A glutamine on a surface loop, with tyrosines and a tryptophan nearby, lies at the heart of this binding site on an acyltransferase from Rhodospirillales. The binder is a helical minibinder of 70 residues. All structures and binding effects here are computed, not measured, and may be mistaken.

Target: MKLFKKYIKIKGENNQIISPRIKGNHFYDRSPVKIIGSNNRIEIAPENQFYKLEIIINGSNNHISIGEGCWGSLKIIIDTDDTVVKIGKNCAFRGLESGLWERGSRLTIGDEVMAAKDSRMYVSDFHAIVDLESGNAINPGSHITVGNHVWIGERAMILKNNTVADDIIIAAGAIVTKDLSESHSIYAGNPAHKVKSGVTWHEEKYDVYQSKRILQGC

Starting binder: SLGLTKAERVRNFYRLLDRFEDPEELAAFLRSQGYEVDWDADDEDDRYESLWRAAQAFARSEAFEEFMRQ

The two are predicted to dock like this:
Amino acid sequence: MKLFKKYIKIKGENNQIISPRIKGNHFYDRSPVKIIGSNNRIEIAPENQFYKLEIIINGSNNHISIGEGCWGSLKIIIDTDDTVVKIGKNCAFRGLESGLWERGSRLTIGDEVMAAKDSRMYVSDFHAIVDLESGNAINPGSHITVGNHVWIGERAMILKNNTVADDIIIAAGAIVTKDLSESHSIYAGNPAHKVKSGVTWHEEKYDVYQSKRILQGC
Amino acid sequence: SLGLTKAERVRNFYRLLDRFEDPEELAAFLRSQGYEVDWDADDEDDRYESLWRAAQAFARSEAFEEFMRQ
Repeated sequence: MKLFKKYIKIKGENNQIISPRIKGNHFYDRSPVKIIGSNNRIEIAPENQFYKLEIIINGSNNHISIGEGCWGSLKIIIDTDDTVVKIGKNCAFRGLESGLWERGSRLTIGDEVMAAKDSRMYVSDFHAIVDLESGNAINPGSHITVGNHVWIGERAMILKNNTVADDIIIAAGAIVTKDLSESHSIYAGNPAHKVKSGVTWHEEKYDVYQSKRILQGC
Repeated sequence: SLGLTKAERVRNFYRLLDRFEDPEELAAFLRSQGYEVDWDADDEDDRYESLWRAAQAFARSEAFEEFMRQ
């Protein structure tokens, strides 16, 4: 028995999924997509090799776009309206989860980003923090922006309203609570702070990279 | 791969995956071809990453071209 659209559930009107891979009819199309709402658009460029791309939308007028050459495992949760998620090219995700809970909020990830296992990007806090004197909620979330060639360490978390510049390394377990503006640097800790400058990163394993460097120096 | 574009490599990767009904079958095949596939890893993402990397490597190999001719 062939199971059609096993992973895709859509309720509402004028929802679009534009992808060569999200069909829901083969084991390698492990892209659970659930939409409850209207006028949502998901655009996935070709040449992607996700082994899991989970997208949950409860709301309307949301737009997700993912550039070419990405792979791995990614989860995006949208529980609001009018959001934009834009992910560039050649990114690798190992279980990154992101949540957008506030109307009009944005997630932007550039090119060549590597998000290591169990990293998180929450564009808002979901629940309100209320000032006792005014009675007003004081913790709005509007965006997370990650530049190009950023390495996000295992279990690192980027919180709402922060921009991470190009060519930054975020150490494992770091909690980013403010903008990270100095490229070619390592930020670590909770709250994350700069611990080294004048560095970059490469996707190859240390031994492979270093062996090639030694041979080139010969 | 030998002169393949990224698009061609991705196309061949999915041509390979299309030959199998489930990931266990693909894992068994790739192991029979000499690739390390850690399908027993506790973490699902580790299992699939291992499988994907092996499939990518096989799809760029000379053995893949022969396999697809059959």

The binder's first and third helices meet around that glutamine, the target's Gln49. Each step mutates the working design, meaning the best binder so far.

## Step 1: Glu49 to Ala

Bearing the Glu49 to Ala mutation, the binder is predicted to bind more strongly. This third-helix glutamate packs on the target's Tyr51, Trp71 and Arg94 and forms a salt bridge with Arg94. Alanine keeps only the packing on Tyr51 and Arg94. The binder's Asp45 takes over the bridge and shifts its hydrogen bond from target Ser73 to Tyr51, suggesting that a small neighbour lets it settle better. Ala49 is carried forward.

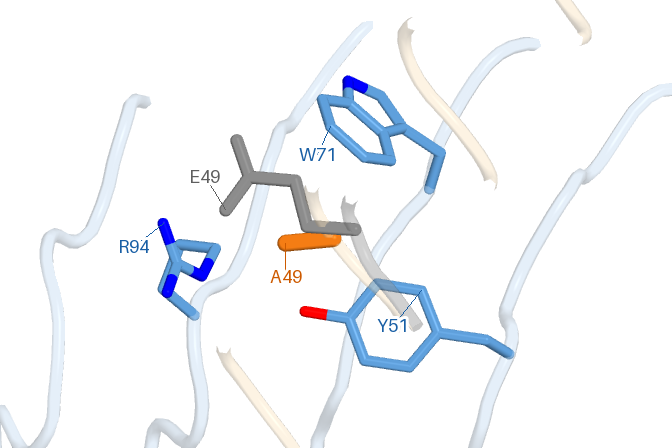
Glu49 to Ala beside Tyr51, Trp71 and Arg94, with the old side chain gray, the new one orange and target residues blue. Only one of the repeated predictions is pictured each time, with dashes for its possible hydrogen bonds; only those that persist from model to model count as bonds in the text.

## Step 2: Val10 to Leu, Ala49 to Ile

With Val10 to Leu and Ala49 to Ile, affinity will probably fall sharply. Leu10, in the first helix, still touches the target's Glu47 and Gln49, and Ile49 adds target Trp71. However, the binder's Lys6, Ala7 and Tyr14 all lose contacts. Either larger side chain may be displacing the first helix.

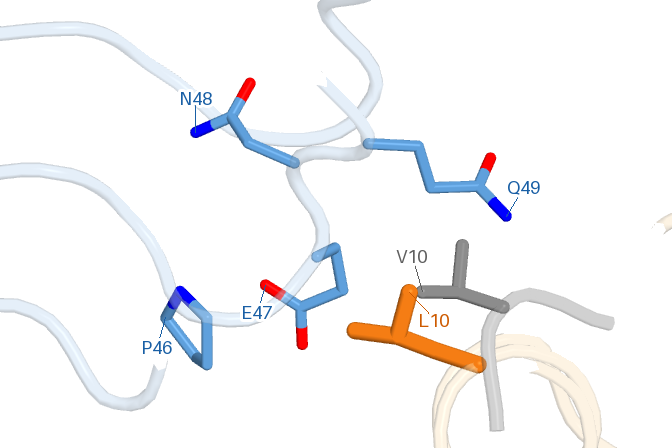
Val10 to Leu near target Glu47 and Gln49.

## Step 3: Lys6 to Leu, Tyr48 to Trp

Lys6 to Leu with Tyr48 to Trp, compared with the working design, is predicted to enhance affinity. In the first helix, Leu6 trades a hydrogen bond to the target's Asn90 for packing on Glu47, Glu68 and Gly69. In the third, Trp48 retains target Arg30 and Tyr51 and also reaches Phe27. Both plausibly bury more nonpolar surface, though neither is tested alone. Both are kept.

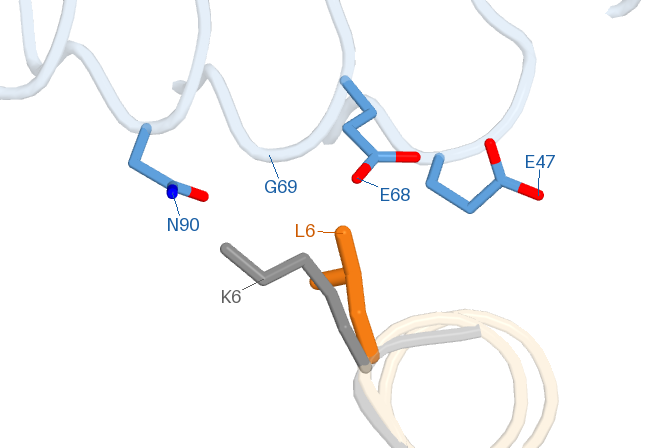
Lys6 to Leu among target Glu47, Glu68, Gly69 and Asn90.

## Step 4: Tyr14 to Lys

Carrying Tyr14 to Lys, the binder forms a weaker predicted interaction. The first-helix tyrosine packs on the target's Arg21, Tyr28 and Gln49 and hydrogen-bonds to the backbone of Asn48. Lysine touches only Tyr28, apparently a poor substitute for a broad ring tipped with a hydroxyl.

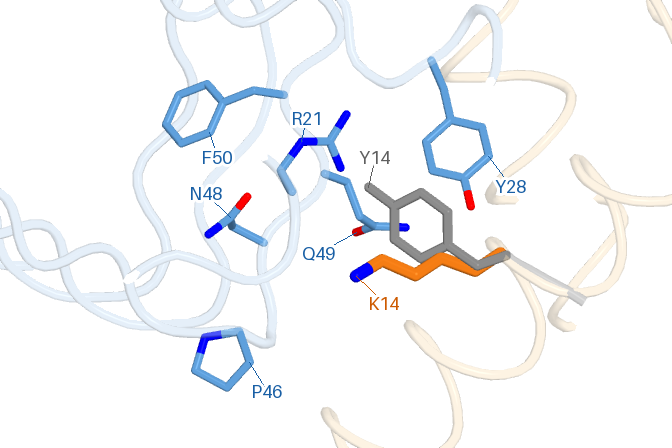
Tyr14 to Lys near target Arg21, Tyr28, Asn48 and Gln49.

## Step 5: Asp45 to Ser

With Asp45 changed to Ser, the binder is expected to bind less strongly. Serine hydrogen-bonds to the target's Arg94 and touches Lys117, but gives up the salt bridge and the contacts with target Tyr51. This basic patch seems to prefer a carboxylate.

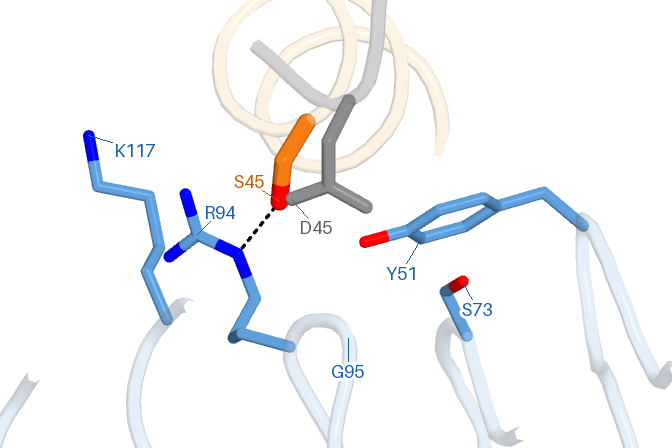
Asp45 to Ser beside target Tyr51, Arg94 and Lys117.

## Step 6: Tyr14 to Met, Asp45 to Ala

In the event of Tyr14 to Met and Asp45 to Ala, affinity will probably drop steeply. No reliable bound arrangement emerges, so the new contacts are unknown. Neither replacement can make the original side chain's hydrogen bond, and the two losses may compound.

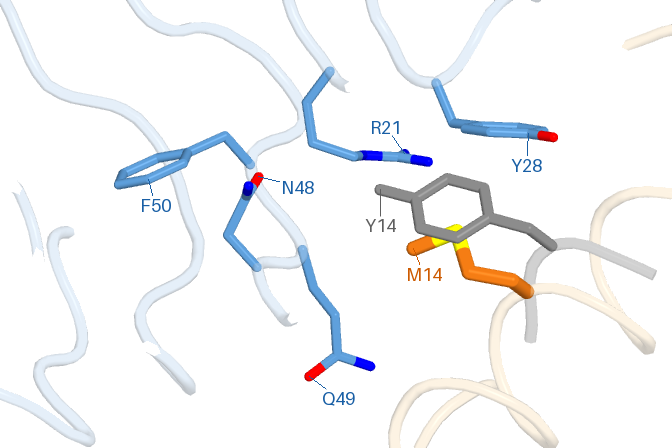
Tyr14 to Met near target Arg21, Tyr28, Asn48 and Gln49.

## Step 7: Glu44 to Lys

Glu44 to Lys is predicted to leave affinity about level with the working design. At the start of the third helix, glutamate pairs with the target's Arg30, whereas lysine finds no lasting partner. The bridge appears to add little, as is common for exposed charge pairs. Glu44 stays.

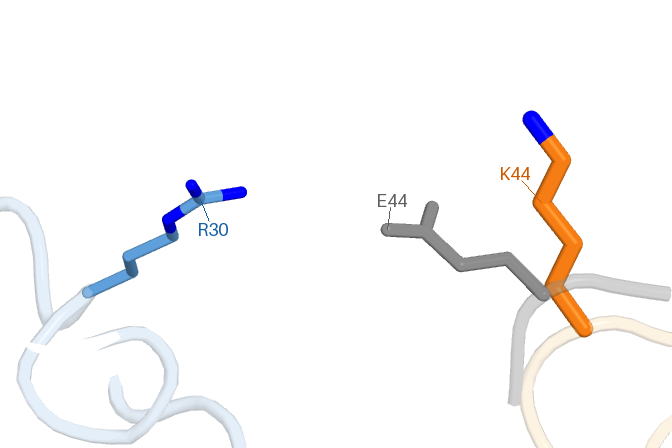
Glu44 to Lys beside target Arg30.

## Step 8: Asp46 to Glu, Arg53 to Tyr

Carrying Asp46 to Glu and Arg53 to Tyr, the binder roughly matches the working design in predicted strength. Glu46 preserves the salt bridges to the target's Arg94 and Lys117. Tyr53 packs on target Trp71 as arginine does and removes a positive charge near Arg94, but the binder's Gln56 loses its hydrogen bond to target Gln49. These effects may cancel, and neither mutation is kept.

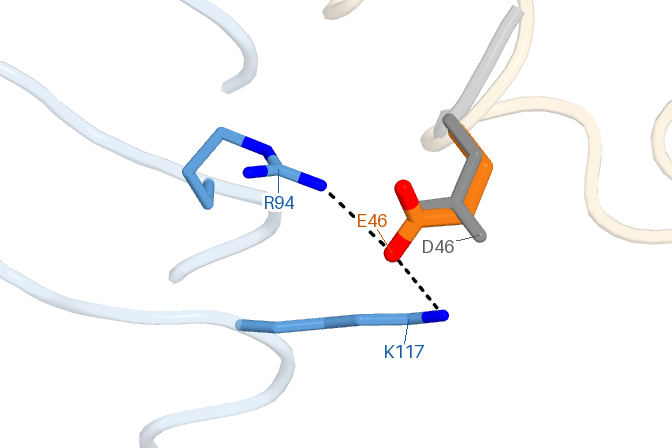
Asp46 to Glu beside target Arg94 and Lys117.

## Step 9: Glu44 to Gln, Asp45 to Phe

Bearing Glu44 to Gln and Asp45 to Phe, the binder is predicted to bind far less strongly. Its placement becomes uncertain, and the charges that pair with the target's Arg30 and Arg94 are gone. Since position 44 tolerates lysine, the bulky ring at 45 is the likelier cause.

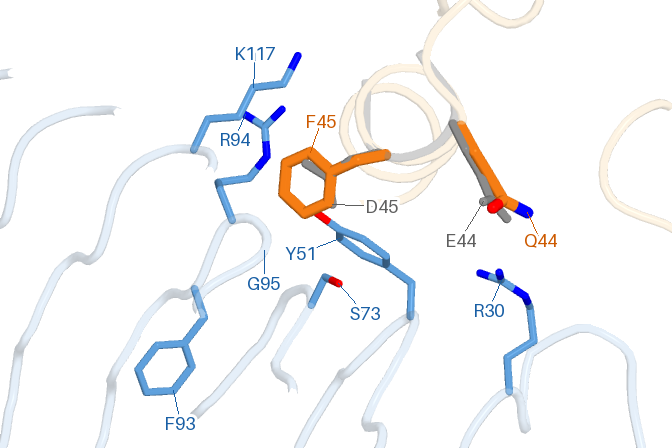
Asp45 to Phe and Glu44 to Gln, overlaid on the earlier design's pose near target Arg30, Tyr51 and Arg94.

## Step 10: Tyr14 to Leu, Ala49 to Glu

With Tyr14 to Leu and Ala49 to Glu, affinity will probably decrease greatly. Leu14, like lysine before it, reaches only the target's Tyr28. Glu49 regains its bridge to target Arg94, while the binder's Asp45 loses that bridge and its hold on target Tyr51. Both mutations probably contribute.

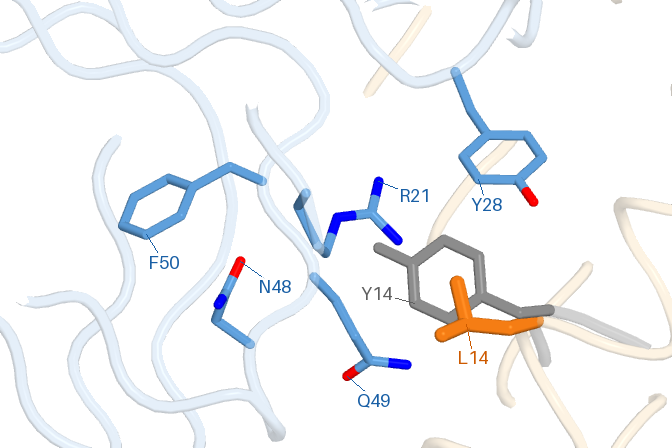
Tyr14 to Leu near target Arg21, Tyr28, Asn48 and Gln49.

## Step 11: Glu44 to Arg

Glu44 to Arg, compared with the working design, is predicted to roughly preserve affinity. The bridge to the target's Arg30 disappears with no stable replacement, and the binder's Leu17 and Asp18 shift from target Tyr28 to His26. Charge at position 44 again seems to matter little, and the working design is unchanged.

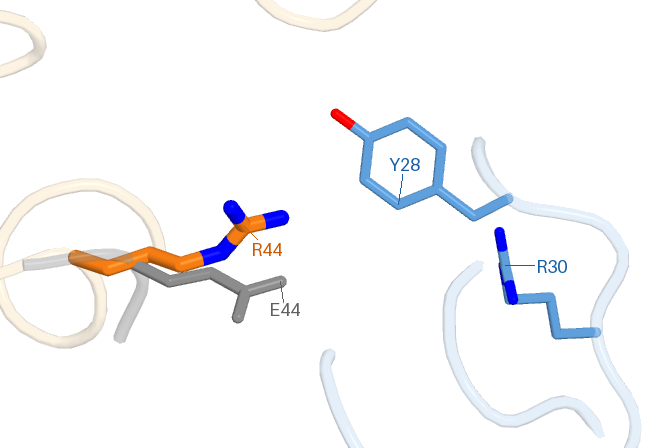
Glu44 to Arg near target Tyr28 and Arg30.

## Step 12: Leu6 to Arg, Ala49 to Glu

Carrying Leu6 to Arg and Ala49 to Glu, the binder forms a weaker modelled interaction. Arg6 gains salt bridges to the target's Glu47 and Glu68 and a hydrogen bond to Asn90. Yet as Glu49 engages target Arg94, the binder's Asp45 and Asp46 both lose their bridges to it. Competition among these acids may explain the decline, leaving the effect of Arg6 unresolved.

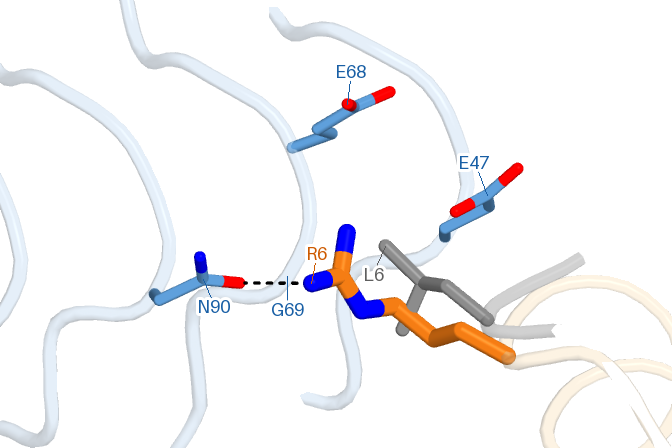
Leu6 to Arg among target Glu47, Glu68, Gly69 and Asn90.

## Step 13: Val10 to Leu, Phe13 to Gln

With Val10 changed to Leu and Phe13 to Gln, the binder is expected to bind much less strongly. Both original residues rest against the target's Gln49, and the variant has no dependable docked structure. Crowding at 10 would fit step 2, but losing the ring at 13 could also be responsible.

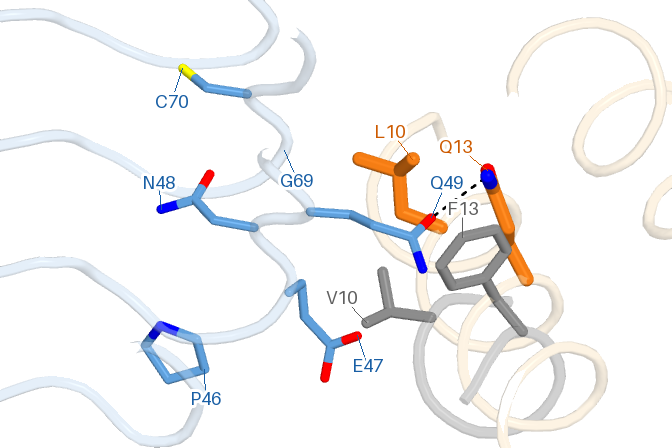
Val10 to Leu and Phe13 to Gln near target Glu47 and Gln49.

## Step 14: Asp22 to Ser, Gln56 to Arg

In the event of Asp22 to Ser and Gln56 to Arg, affinity will probably increase. Position 22, in a binder loop, only grazes the target's Phe27 before and after. In the third helix, Arg56 keeps the hydrogen bond and packing with target Gln49 and extends to Trp71. Arginine pairs well with aromatic rings, which may explain the gain, although its effect is not isolated. Both mutations are carried forward.

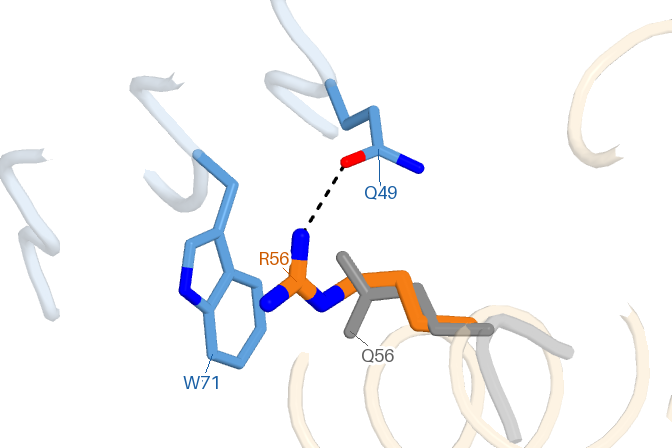
Gln56 to Arg beside target Gln49 and Trp71.

## Step 15: Leu6 to Phe

Leu6 to Phe, compared with the working design, is predicted to reduce affinity. Both side chains pack on the target's Glu47, Glu68 and Gly69, so the contacts do not explain the loss. The rigid ring may simply fit less well.

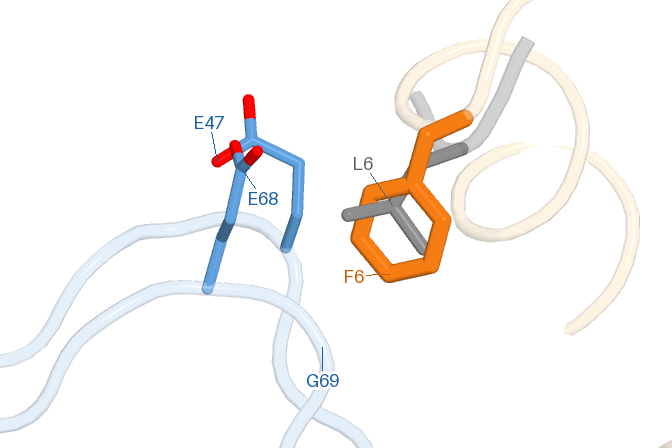
Leu6 to Phe against target Glu47, Glu68 and Gly69.

## Step 16: Leu6 to Phe, Arg53 to Glu

Carrying Leu6 to Phe and Arg53 to Glu, the binder forms a weaker predicted interaction than the working design. Phe6 now misses the target's Glu68. Glu53 packs on target Trp71 and removes the like charge near Arg94, but this apparently fails to offset the phenylalanine.

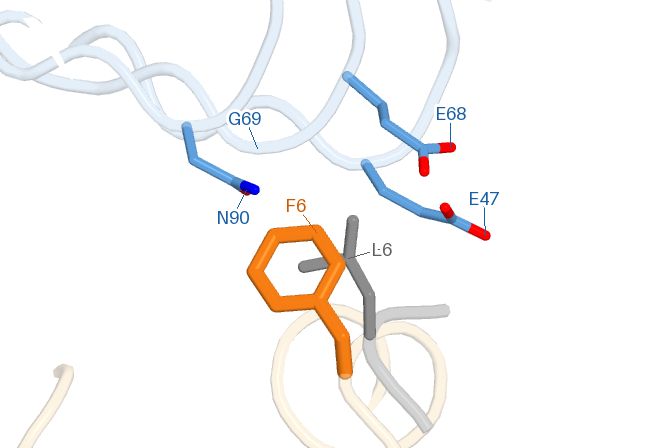
Leu6 to Phe near target Glu47, Glu68, Gly69 and Asn90.

## The resulting design

The best design is that of step 14, predicted to bind far more strongly than the starting binder. It carries Lys6 to Leu, Asp22 to Ser, Tyr48 to Trp, Glu49 to Ala and Gln56 to Arg.

Final binder: SLGLTLAERVRNFYRLLDRFESPEELAAFLRSQGYEVDWDADDEDDRWASLWRAARAFARSEAFEEFMRQ

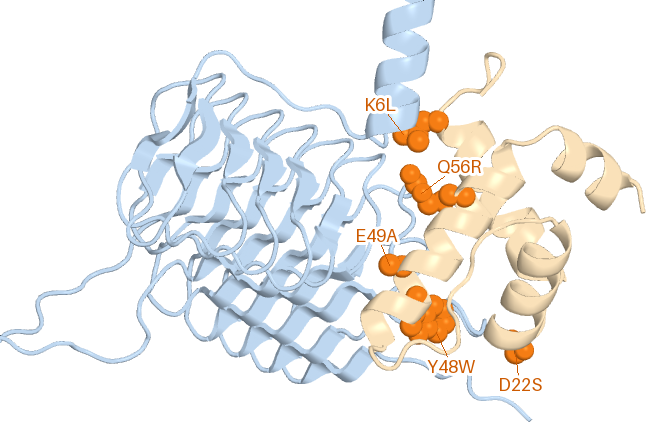
The final complex, with the target pale blue, the binder pale orange and side chains that differ from the start as orange spheres.

## What the target wants

The predictions favor close packing around the target's Gln49 and nearby aromatics, supplied by the binder's Val10, Phe13, Tyr14 and Trp52, the last never varied. Position 14 does best with tyrosine, which combines a ring with a hydrogen bond to the target backbone. Binder Leu6, Trp48 and Arg56 extend the packing, though each arrives with another mutation.

At the target's Arg94 and Lys117, the predictions favor binder Asp45 and an acid at 46, with a small alanine at 49. Binder position 44 tolerates charge reversal, and removing the positive charge at 53 shows no clear benefit. The predictions argue against phenylalanine at 6, loss of Tyr14 or Asp45, a competing glutamate at 49 and, less certainly, extra bulk at 10.